The target was 5-hydroxyisourate hydrolase: MGRLTTHVLDTANGCPAAGMQLRLYRHAEALELLISTETNADGRVDQLLLSDDTFVAGRYQLHFDVAAYFRARGHALAEPAFLDVVTLAFGLADEPHYHVPLLVSPWSYSTYRGS

The starting nanobody, numbered sequentially rather than by an antibody scheme, was: EVQLVESGGGLVQPGGSLRLSCAASGFKFALRFMSWVRQAPGKGLEWIGRIEVNGNTDYNPSLKSLVTISRDNSKNTLYLQMNSLRAEDTATYYCAREVVKLTGDPYTLRSTIAYWGQGTTVTVSS

Here is the predicted structure of the unmutated complex.
């Protein structure tokens, strides 16, 4: 039994990143798409990315459409944008909950294993 | 071994509705994208749509108004609801397991059909 969640914070505007498109891939021989979704008003996803019977230990990637998000908020970004699609590659093992947040601005991002 | 068994085909009048089922076994159904494809007599294959792990659907634009794909992960079953059927909807309908992969480019997704059922035939005729 395990869960995977995320939370996107817009550090440039000091708010949750609402409406950011993101995709979860399982990293096998190739990156196989599992979920395509977007963040809600709180910068979270309404349903767990993985839970219970969909949680399988292994390698994964989350891809976040950061440039598209900031453009939609009215930021003037270079072309191509410095951060375009931010990719987090991570492993899921035997912990009951993995929280993989993204703190992001047009010029920088960070992630960590949260709770 | 992967098995996909379609059922629910048959004769239906124009304007009628039909729900097809696909029983899946031999893999973790809940973790896979599933799709429906059809082939009218003498024609090539036509992709109808897919349903993702979380229930999100994507449809062939030319068929979107006619069809609804759903799944019941507790029963390992994929469904295709078809409404307002026309003679041109006469075809063999196939259940398929679809894999969507990123092709070395963070912007490009490629879909492949990994497994197919034997199909179920729908005939729309008065």
């Amino acid at each position: 039994m395990g869960r995977l969640t995320t939370h996107v914070l817009d550090t440039a505007n000091g708010c949750p990143a609402a409406g950011m498109q993101l995709r979860l891939y399982r990293h096998a021989e190739a990156l196989e798409l599992l979920i395509s979704t977007e963040t809600n008003a709180d910068g979270r996803v309404d349903q767990l990315l993985l839970s219970d019977d969909t949680f399988v230990a292994g390698r994964y990637q989350l891809h976040f459409d950061v440039a598209a998000y900031f453009r939609a908020r009215g930021h003037a970004l270079a072309e191509p944008a410095f951060l375009d699609v931010v990719t987090l590659a991570f492993g899921l093992a035997d912990e009951p909950h993995y929280h993989v947040p993204l703190l992001v601005s047009p010029w920088s991002y960070s992630t960590y294993r949260g709770s | 071994e992967v098995q996909l068994v379609e059922s629910g085909g048959g004769l239906v009048q124009p304007g009628g509705s039909l729900r097809l089922s696909c029983a899946a076994s031999g893999f973790k159904f809940a973790l896979r994208f599933m799709s429906w494809v059809r082939q009218a007599p003498g024609k090539g294959l036509e992709w109808i749509g897919r349903i993702e792990v979380n229930g999100n659907t994507d449809y062939n634009p030319s068929l979107k108004s006619l069809v609804t794909i759903s799944r019941d992960n507790s029963k390992n079953t994929l469904y295709l609801q078809m409404n307002s059927l026309r003679a041109e909807d006469t075809a063999t309908y196939y259940c398929a397991r679809e894999v969507v992969k990123l092709t070395g480019d963070p912007y490009t997704l490629r879909s492949t059909i990994a497994y197919w059922g034997q199909g179920t035939t729908v005939t729309v005729s008065s």

All structures and effects described here are computational predictions, and none was confirmed by experiment.

N54P+L102F in the binder, compared with the starting design, produced about the same predicted binding. In CDR2, Asn54 had only grazed the target's Ile35, Ser36 and Gln47, whereas proline rested against Ile35. In CDR3, Phe102 kept the leucine's packing and backbone hydrogen bond with target Leu31 and also reached target Tyr25 and His63. The extra contact brought no net benefit, so the starting sequence remained the working design.

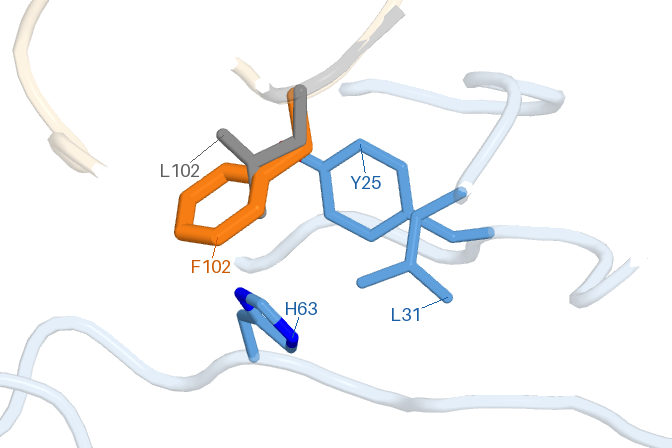
L102F beside target Tyr25, Leu31 and His63, with the old side chain in gray, the new one in orange and target residues in blue. In every panel, a dashed line is a polar contact in that particular model; the text counts only contacts that most of the models share.

In terms of predicted binding, E52P was a step backward from the working design. Glu52, in CDR2, had merely brushed target Ser36, yet with proline there the binder could not be placed reliably. So faint a contact hardly explains the loss, which may instead reflect a role for the glutamate in shaping the binder itself.

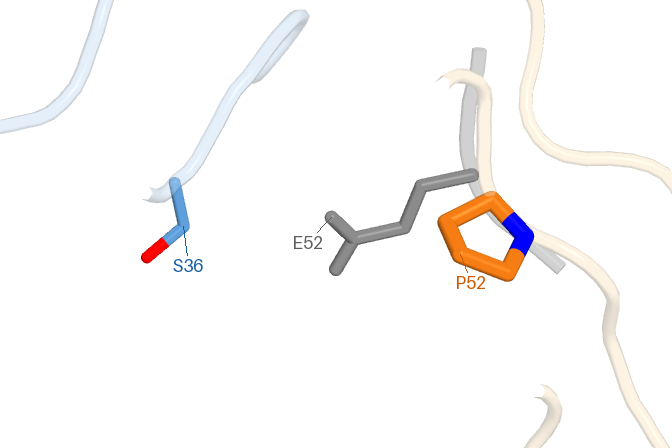
E52P, shown with target Ser36.

Relative to the working design, L102E seemed to leave modelled complex formation unaffected. Glutamate retained the main-chain hydrogen bond to target Leu31 and lay against both that residue and target Tyr25. Since leucine, phenylalanine and glutamate were all accommodated, this position probably contributed more through its backbone than through any particular side chain.

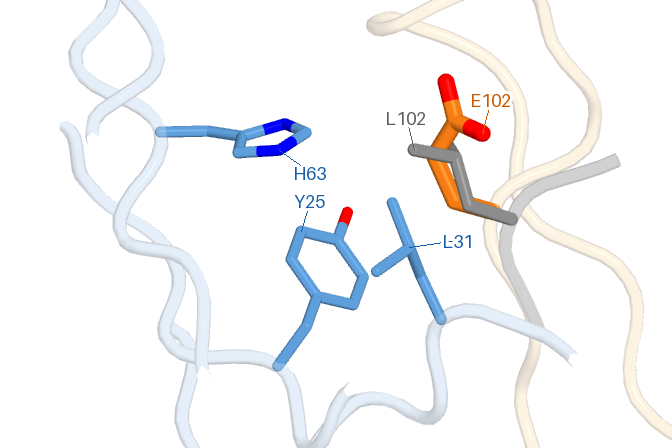
L102E among target Tyr25, Leu31 and His63.

With F33W in place, the binder was predicted to match the working design. Phe33, in CDR1, sat on Leu33 and Leu34 of a target strand. Tryptophan covered the same pair and added a hydrogen bond to the Leu34 backbone. Either aromatic ring apparently suited this hydrophobic patch, and the phenylalanine stayed.

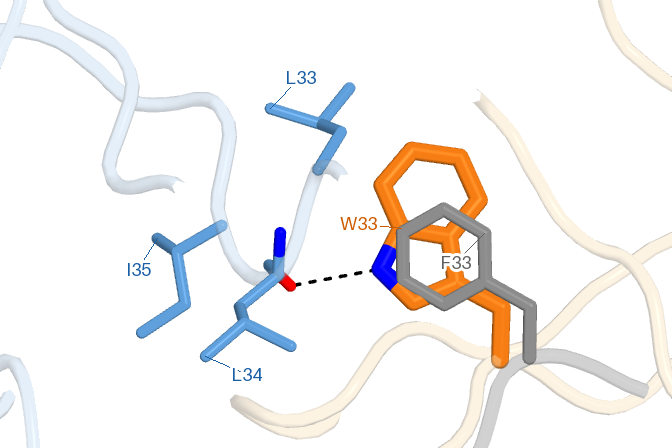
F33W next to target Leu33, Leu34 and Ile35.

F33A+V53N, compared with the working design, gave much looser computed binding. The variant had no dependable pose. Alanine removed the ring that had covered the two target leucines, while asparagine put a polar amide where Val53, in CDR2, had lightly touched target Leu34 and Thr54. Lost hydrophobic cover is a plausible cause, although the two replacements were not tested separately.

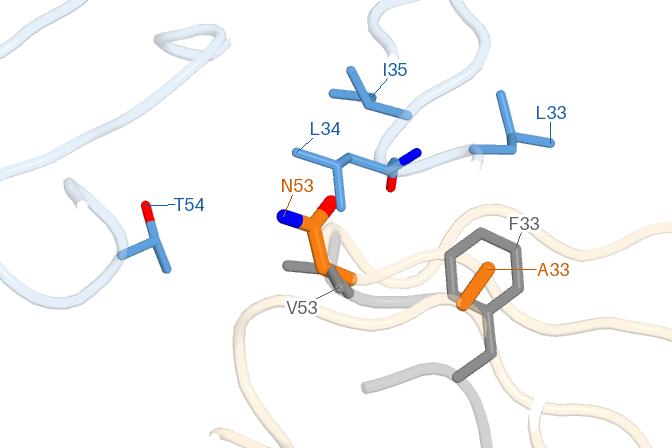
F33A+V53N with target Leu33, Leu34, Ile35 and Thr54.

For predicted binding, E52D was a setback from the working design. Aspartate kept the charge and shortened the side chain by just one methylene, but no convincing complex emerged. The marginal contact with target Ser36 again offered little explanation. Taken with the proline result, this suggested that the reach of Glu52 mattered and that charge alone was insufficient.

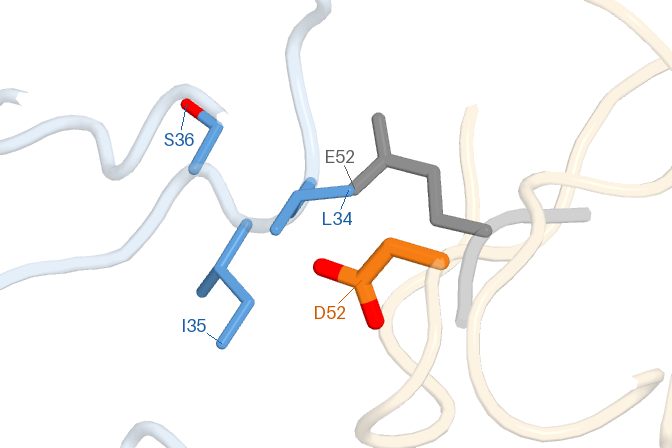
E52D alongside target Leu34, Ile35 and Ser36.

Relative to the working design, N54Q was predicted to favor complex formation. Where asparagine had skimmed the surface, glutamine settled against target Ile35 and Gln47 and hydrogen-bonded to the backbone of target Leu48. The added methylene presumably brought the amide within range of its partner. Binder Pro106 also met target Val85, though that contact had appeared in neutral variants too. N54Q was carried forward into the working design.

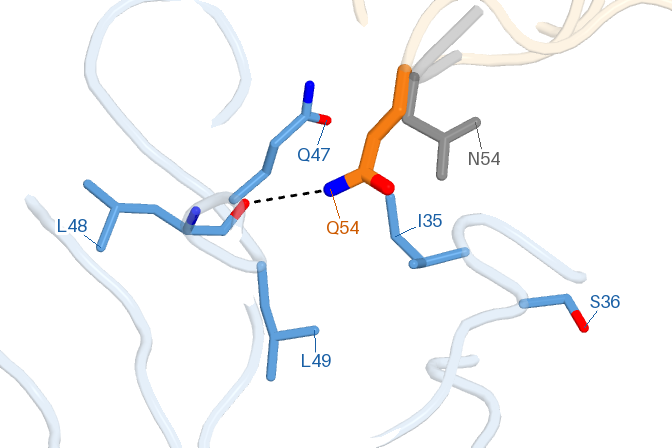
N54Q with target Ile35, Ser36, Gln47, Leu48 and Leu49.

With Y107F in place, the modelled binder fell far short of the working design. Tyr107, in CDR3, had hydrogen-bonded to target Asp84 and leaned on Val85 beside it. Phenylalanine lacks only the hydroxyl, yet it held no consistent contact with the target at all. The polar group therefore seemed to anchor the ring as well as supply a bond.

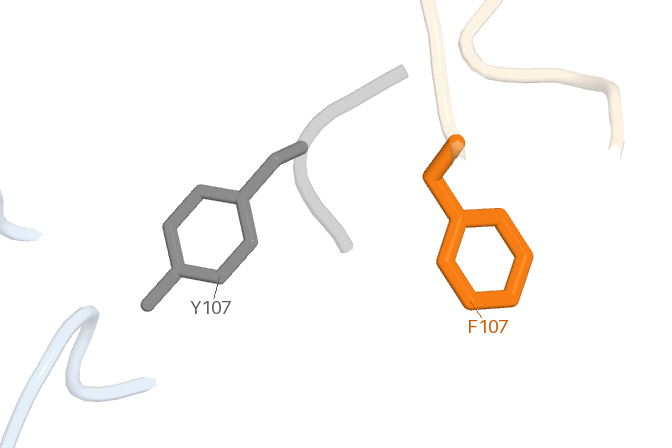
Y107F, with the old binder laid onto the new pose and no target residue near enough to draw.

K101P, set against the working design, produced far weaker predicted binding. Lys101, in CDR3, had made only glancing contact with target Ala30, Leu31 and Glu32, but the proline variant could not be positioned with confidence. The flanking binder residues, Val100 and Leu102, had paired backbone to backbone with target Leu33 and Leu31. Proline restricts the main chain and has no amide hydrogen, so it probably disturbed that strand-like pairing.

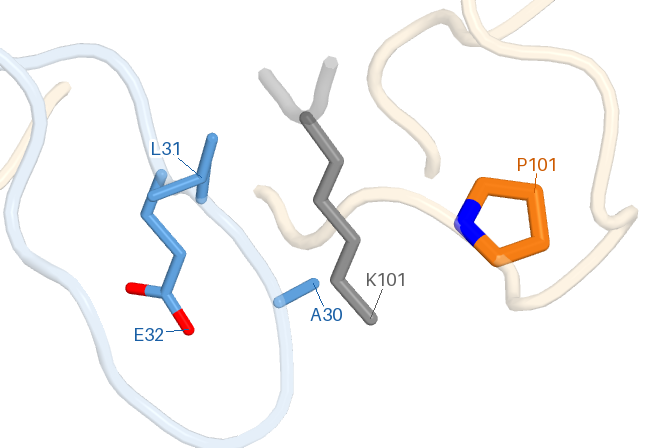
K101P laid onto the earlier design's pose, near target Ala30, Leu31 and Glu32.

In terms of computed binding, K28T+A114D was an improvement over the working design. In CDR1, Lys28 had rested on target Val56, which threonine scarcely reached, and CDR3 position 114 had no stable target contact before or after. Elsewhere, binder Ala30 gained contact with target Thr54, and binder Val53 with target Leu34. Both replacements made the binder less positive, which might help near target Arg26, but the contacts did not reveal which one mattered. Both joined the working design.

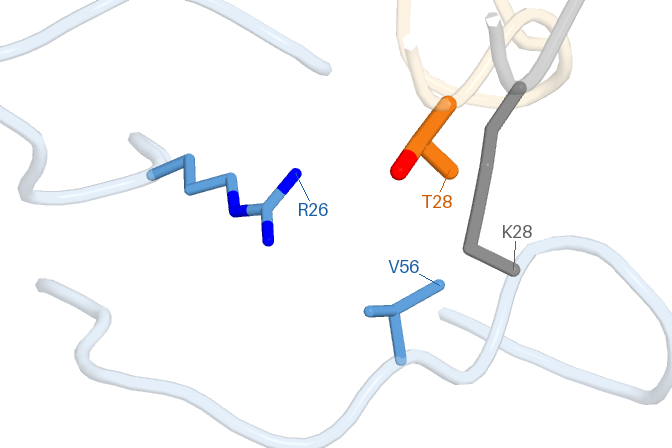
K28T, shown with target Arg26 and Val56.

Relative to the working design, V53F strongly disfavored the predicted complex. Valine had been touching target Leu34, and the larger ring extended to target Ile35, Leu50 and Thr54 as well. However, binder Ala30 lost its hold on target Asp53 and Thr54, and binder Arg32 came close to the like-charged target Arg26. The added bulk seems to have won local contacts at the cost of unseating CDR1.

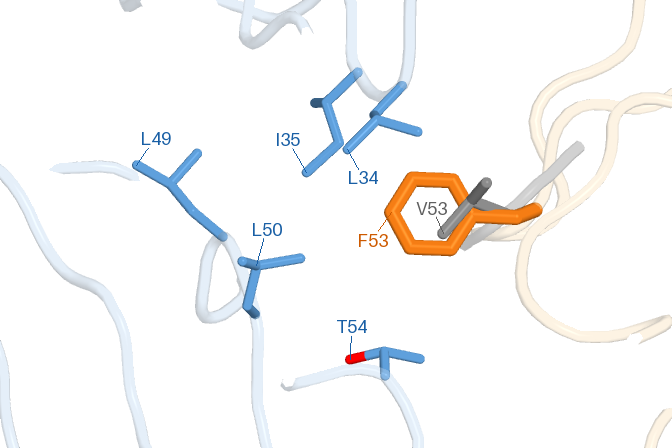
V53F among target Leu34, Ile35, Leu49, Leu50 and Thr54.

Carrying A30H+R110K, the binder was expected to underperform the working design by a wide margin. The binder's small Ala30 had nestled against the target loop at Asp53 and Thr54. Histidine stayed on Asp53 and hydrogen-bonded to its backbone but gave up Thr54, while binder Val53 came away from target Leu34. Neither arginine nor lysine at CDR3 position 110 engaged the target steadily. Crowding by the histidine is a reasonable guess, though an indirect effect of R110K cannot be excluded.

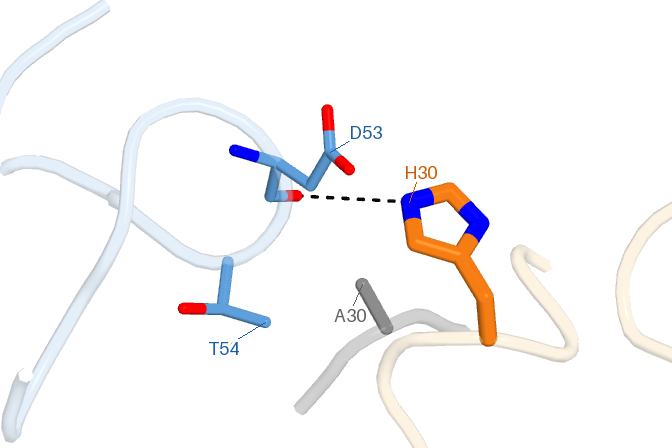
A30H beside target Asp53 and Thr54.

V99Y+L109Y, compared with the working design, yielded equivalent predicted binding. Within CDR3, Tyr99 lay against target Glu32 as valine had. Tyr109 kept the leucine's contact with target Tyr25, added a hydrogen bond to it and reached target Leu33. Meanwhile, binder Tyr107 switched its hydrogen bond from target Asp84 to His63, and binder Ala30 and Val53 each lost some packing. Gains and losses may have cancelled, and neither replacement was kept.

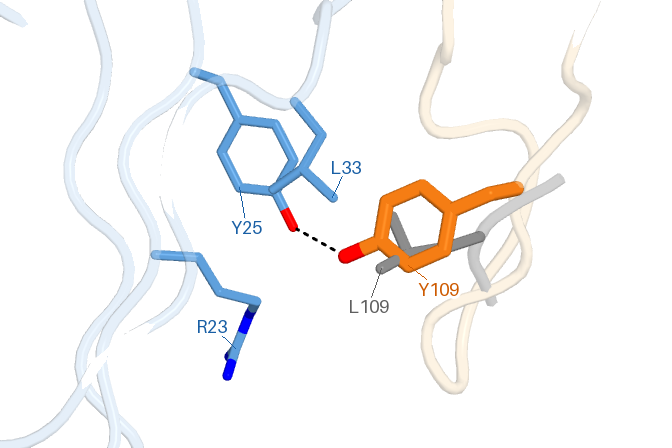
L109Y with target Arg23, Tyr25 and Leu33.

In modelled binding, V99Y+Y107F was a step down from the working design. Tyr99 again preserved the contact with target Glu32. This time Phe107 remained on target Val85, but it could not bond to Asp84. Because Y107F had been harmful alone and V99Y had belonged to a neutral pair, the missing hydroxyl at position 107 was the likelier cause.

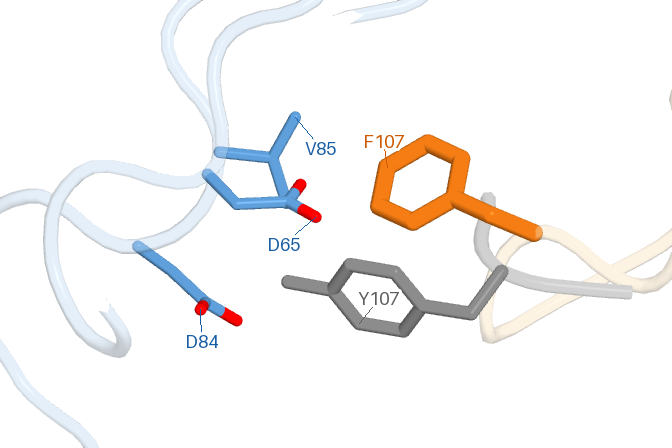
Y107F near target Asp65, Asp84 and Val85.

Relative to the working design, which now included K28T+A114D, K101P was predicted to hinder complex formation severely. As before, a lysine that hardly met the target gave way to a proline that left no trustworthy pose. The repeat supported the idea that the main-chain geometry of this stretch mattered more than the lysine's own contacts.

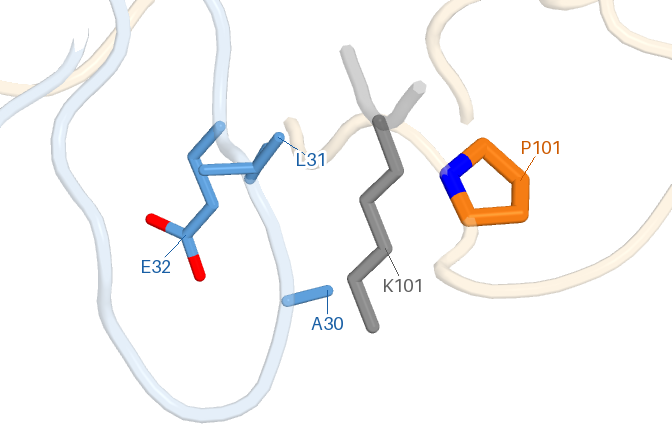
K101P superposed on the earlier design's pose, with target Ala30, Leu31 and Glu32.

With V100I+K101M in place, the binder appeared to equal the working design in predicted binding. Ile100 preserved the valine's packing and backbone hydrogen bond with target Leu33, and Met101 stayed as peripheral as lysine had been. Neither was adopted, but the tolerance of methionine suggested that proline's penalty came from its backbone constraint rather than from the loss of a positive charge.

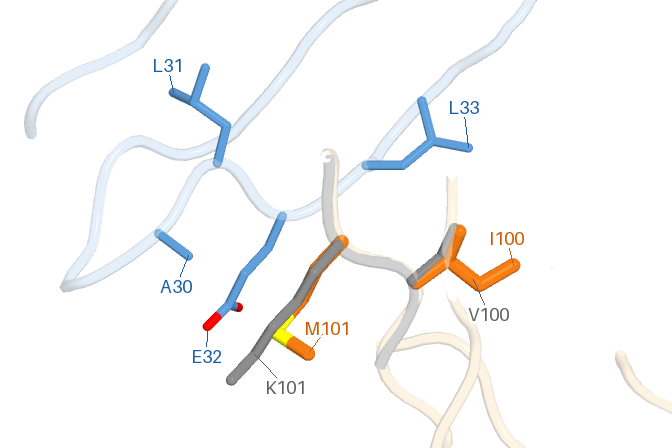
V100I+K101M alongside target Ala30, Leu31, Glu32 and Leu33.

L109H, compared with the working design, produced tighter predicted binding. Leucine had simply rested on target Tyr25, whereas histidine also hydrogen-bonded to it and touched target Leu33. Binder Lys101 and Pro106 gained contacts with target Ala30 and Val85, respectively, although binder Ala30 let go of target Thr54. Tyr109 had made similar contacts without a net gain, but here the bond from binder Tyr107 to target Asp84 survived. The smaller ring may have fitted with less disturbance, though tyrosine was only tested together with V99Y. L109H was kept.

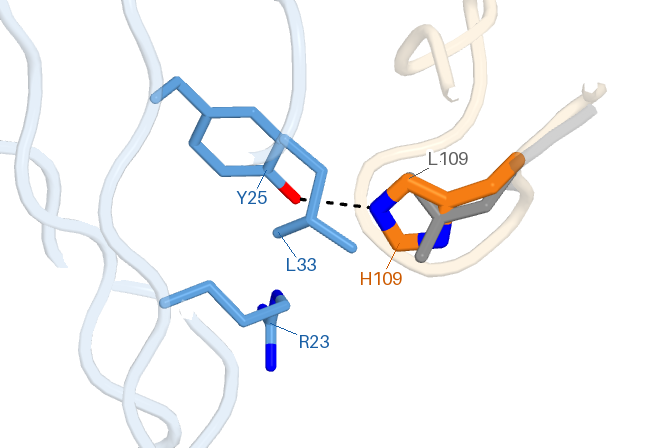
L109H beside target Arg23, Tyr25 and Leu33.

The best design overall carried K28T+N54Q+L109H+A114D, had a confidently modelled interface and was predicted to bind far better than the start: EVQLVESGGGLVQPGGSLRLSCAASGFTFALRFMSWVRQAPGKGLEWIGRIEVQGNTDYNPSLKSLVTISRDNSKNTLYLQMNSLRAEDTATYYCAREVVKLTGDPYTHRSTIDYWGQGTTVTVSS

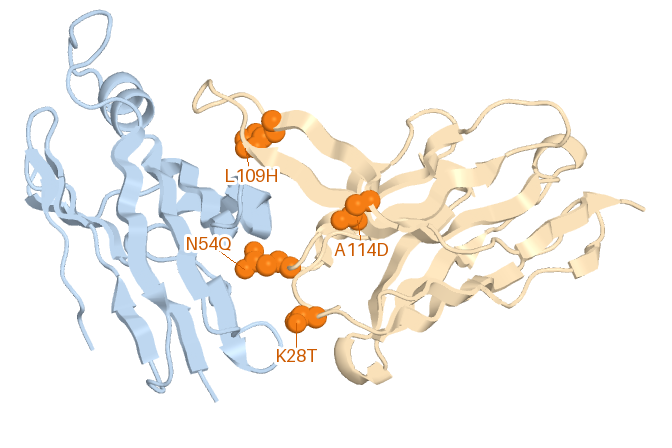
The whole final complex, with the target in pale blue, the binder in pale orange and the side chains that differ from the start as orange spheres.

Against this target, the predictions favored a binder whose CDR3 backbone paired with target Leu31 and Leu33 through positions 102 and 100. The side chains along that stretch could vary, provided position 101 was not proline. In CDR1, they favored an aromatic ring at position 33 over target Leu33 and Leu34. Binder Leu31, lying on target Leu34, Thr54 and Val56, and binder Arg32, in a salt bridge with target Glu32, completed that surface but were never varied.

Around this core, the preferred side chains combined packing with a well-placed hydrogen bond: glutamine at 54 for the target's Leu48 backbone, tyrosine at 107 for its Asp84, and histidine at 109 for its Tyr25. The predictions also favored keeping the binder's Glu52, its small Ala30 and its compact, hydrophobic Val53, and taking Thr28 and Asp114 as a pair. They argued against shortening Glu52 or turning it into proline, removing the Tyr107 hydroxyl, and adding bulk at position 53 or, less certainly, position 30, where new local contacts came at the expense of neighboring ones.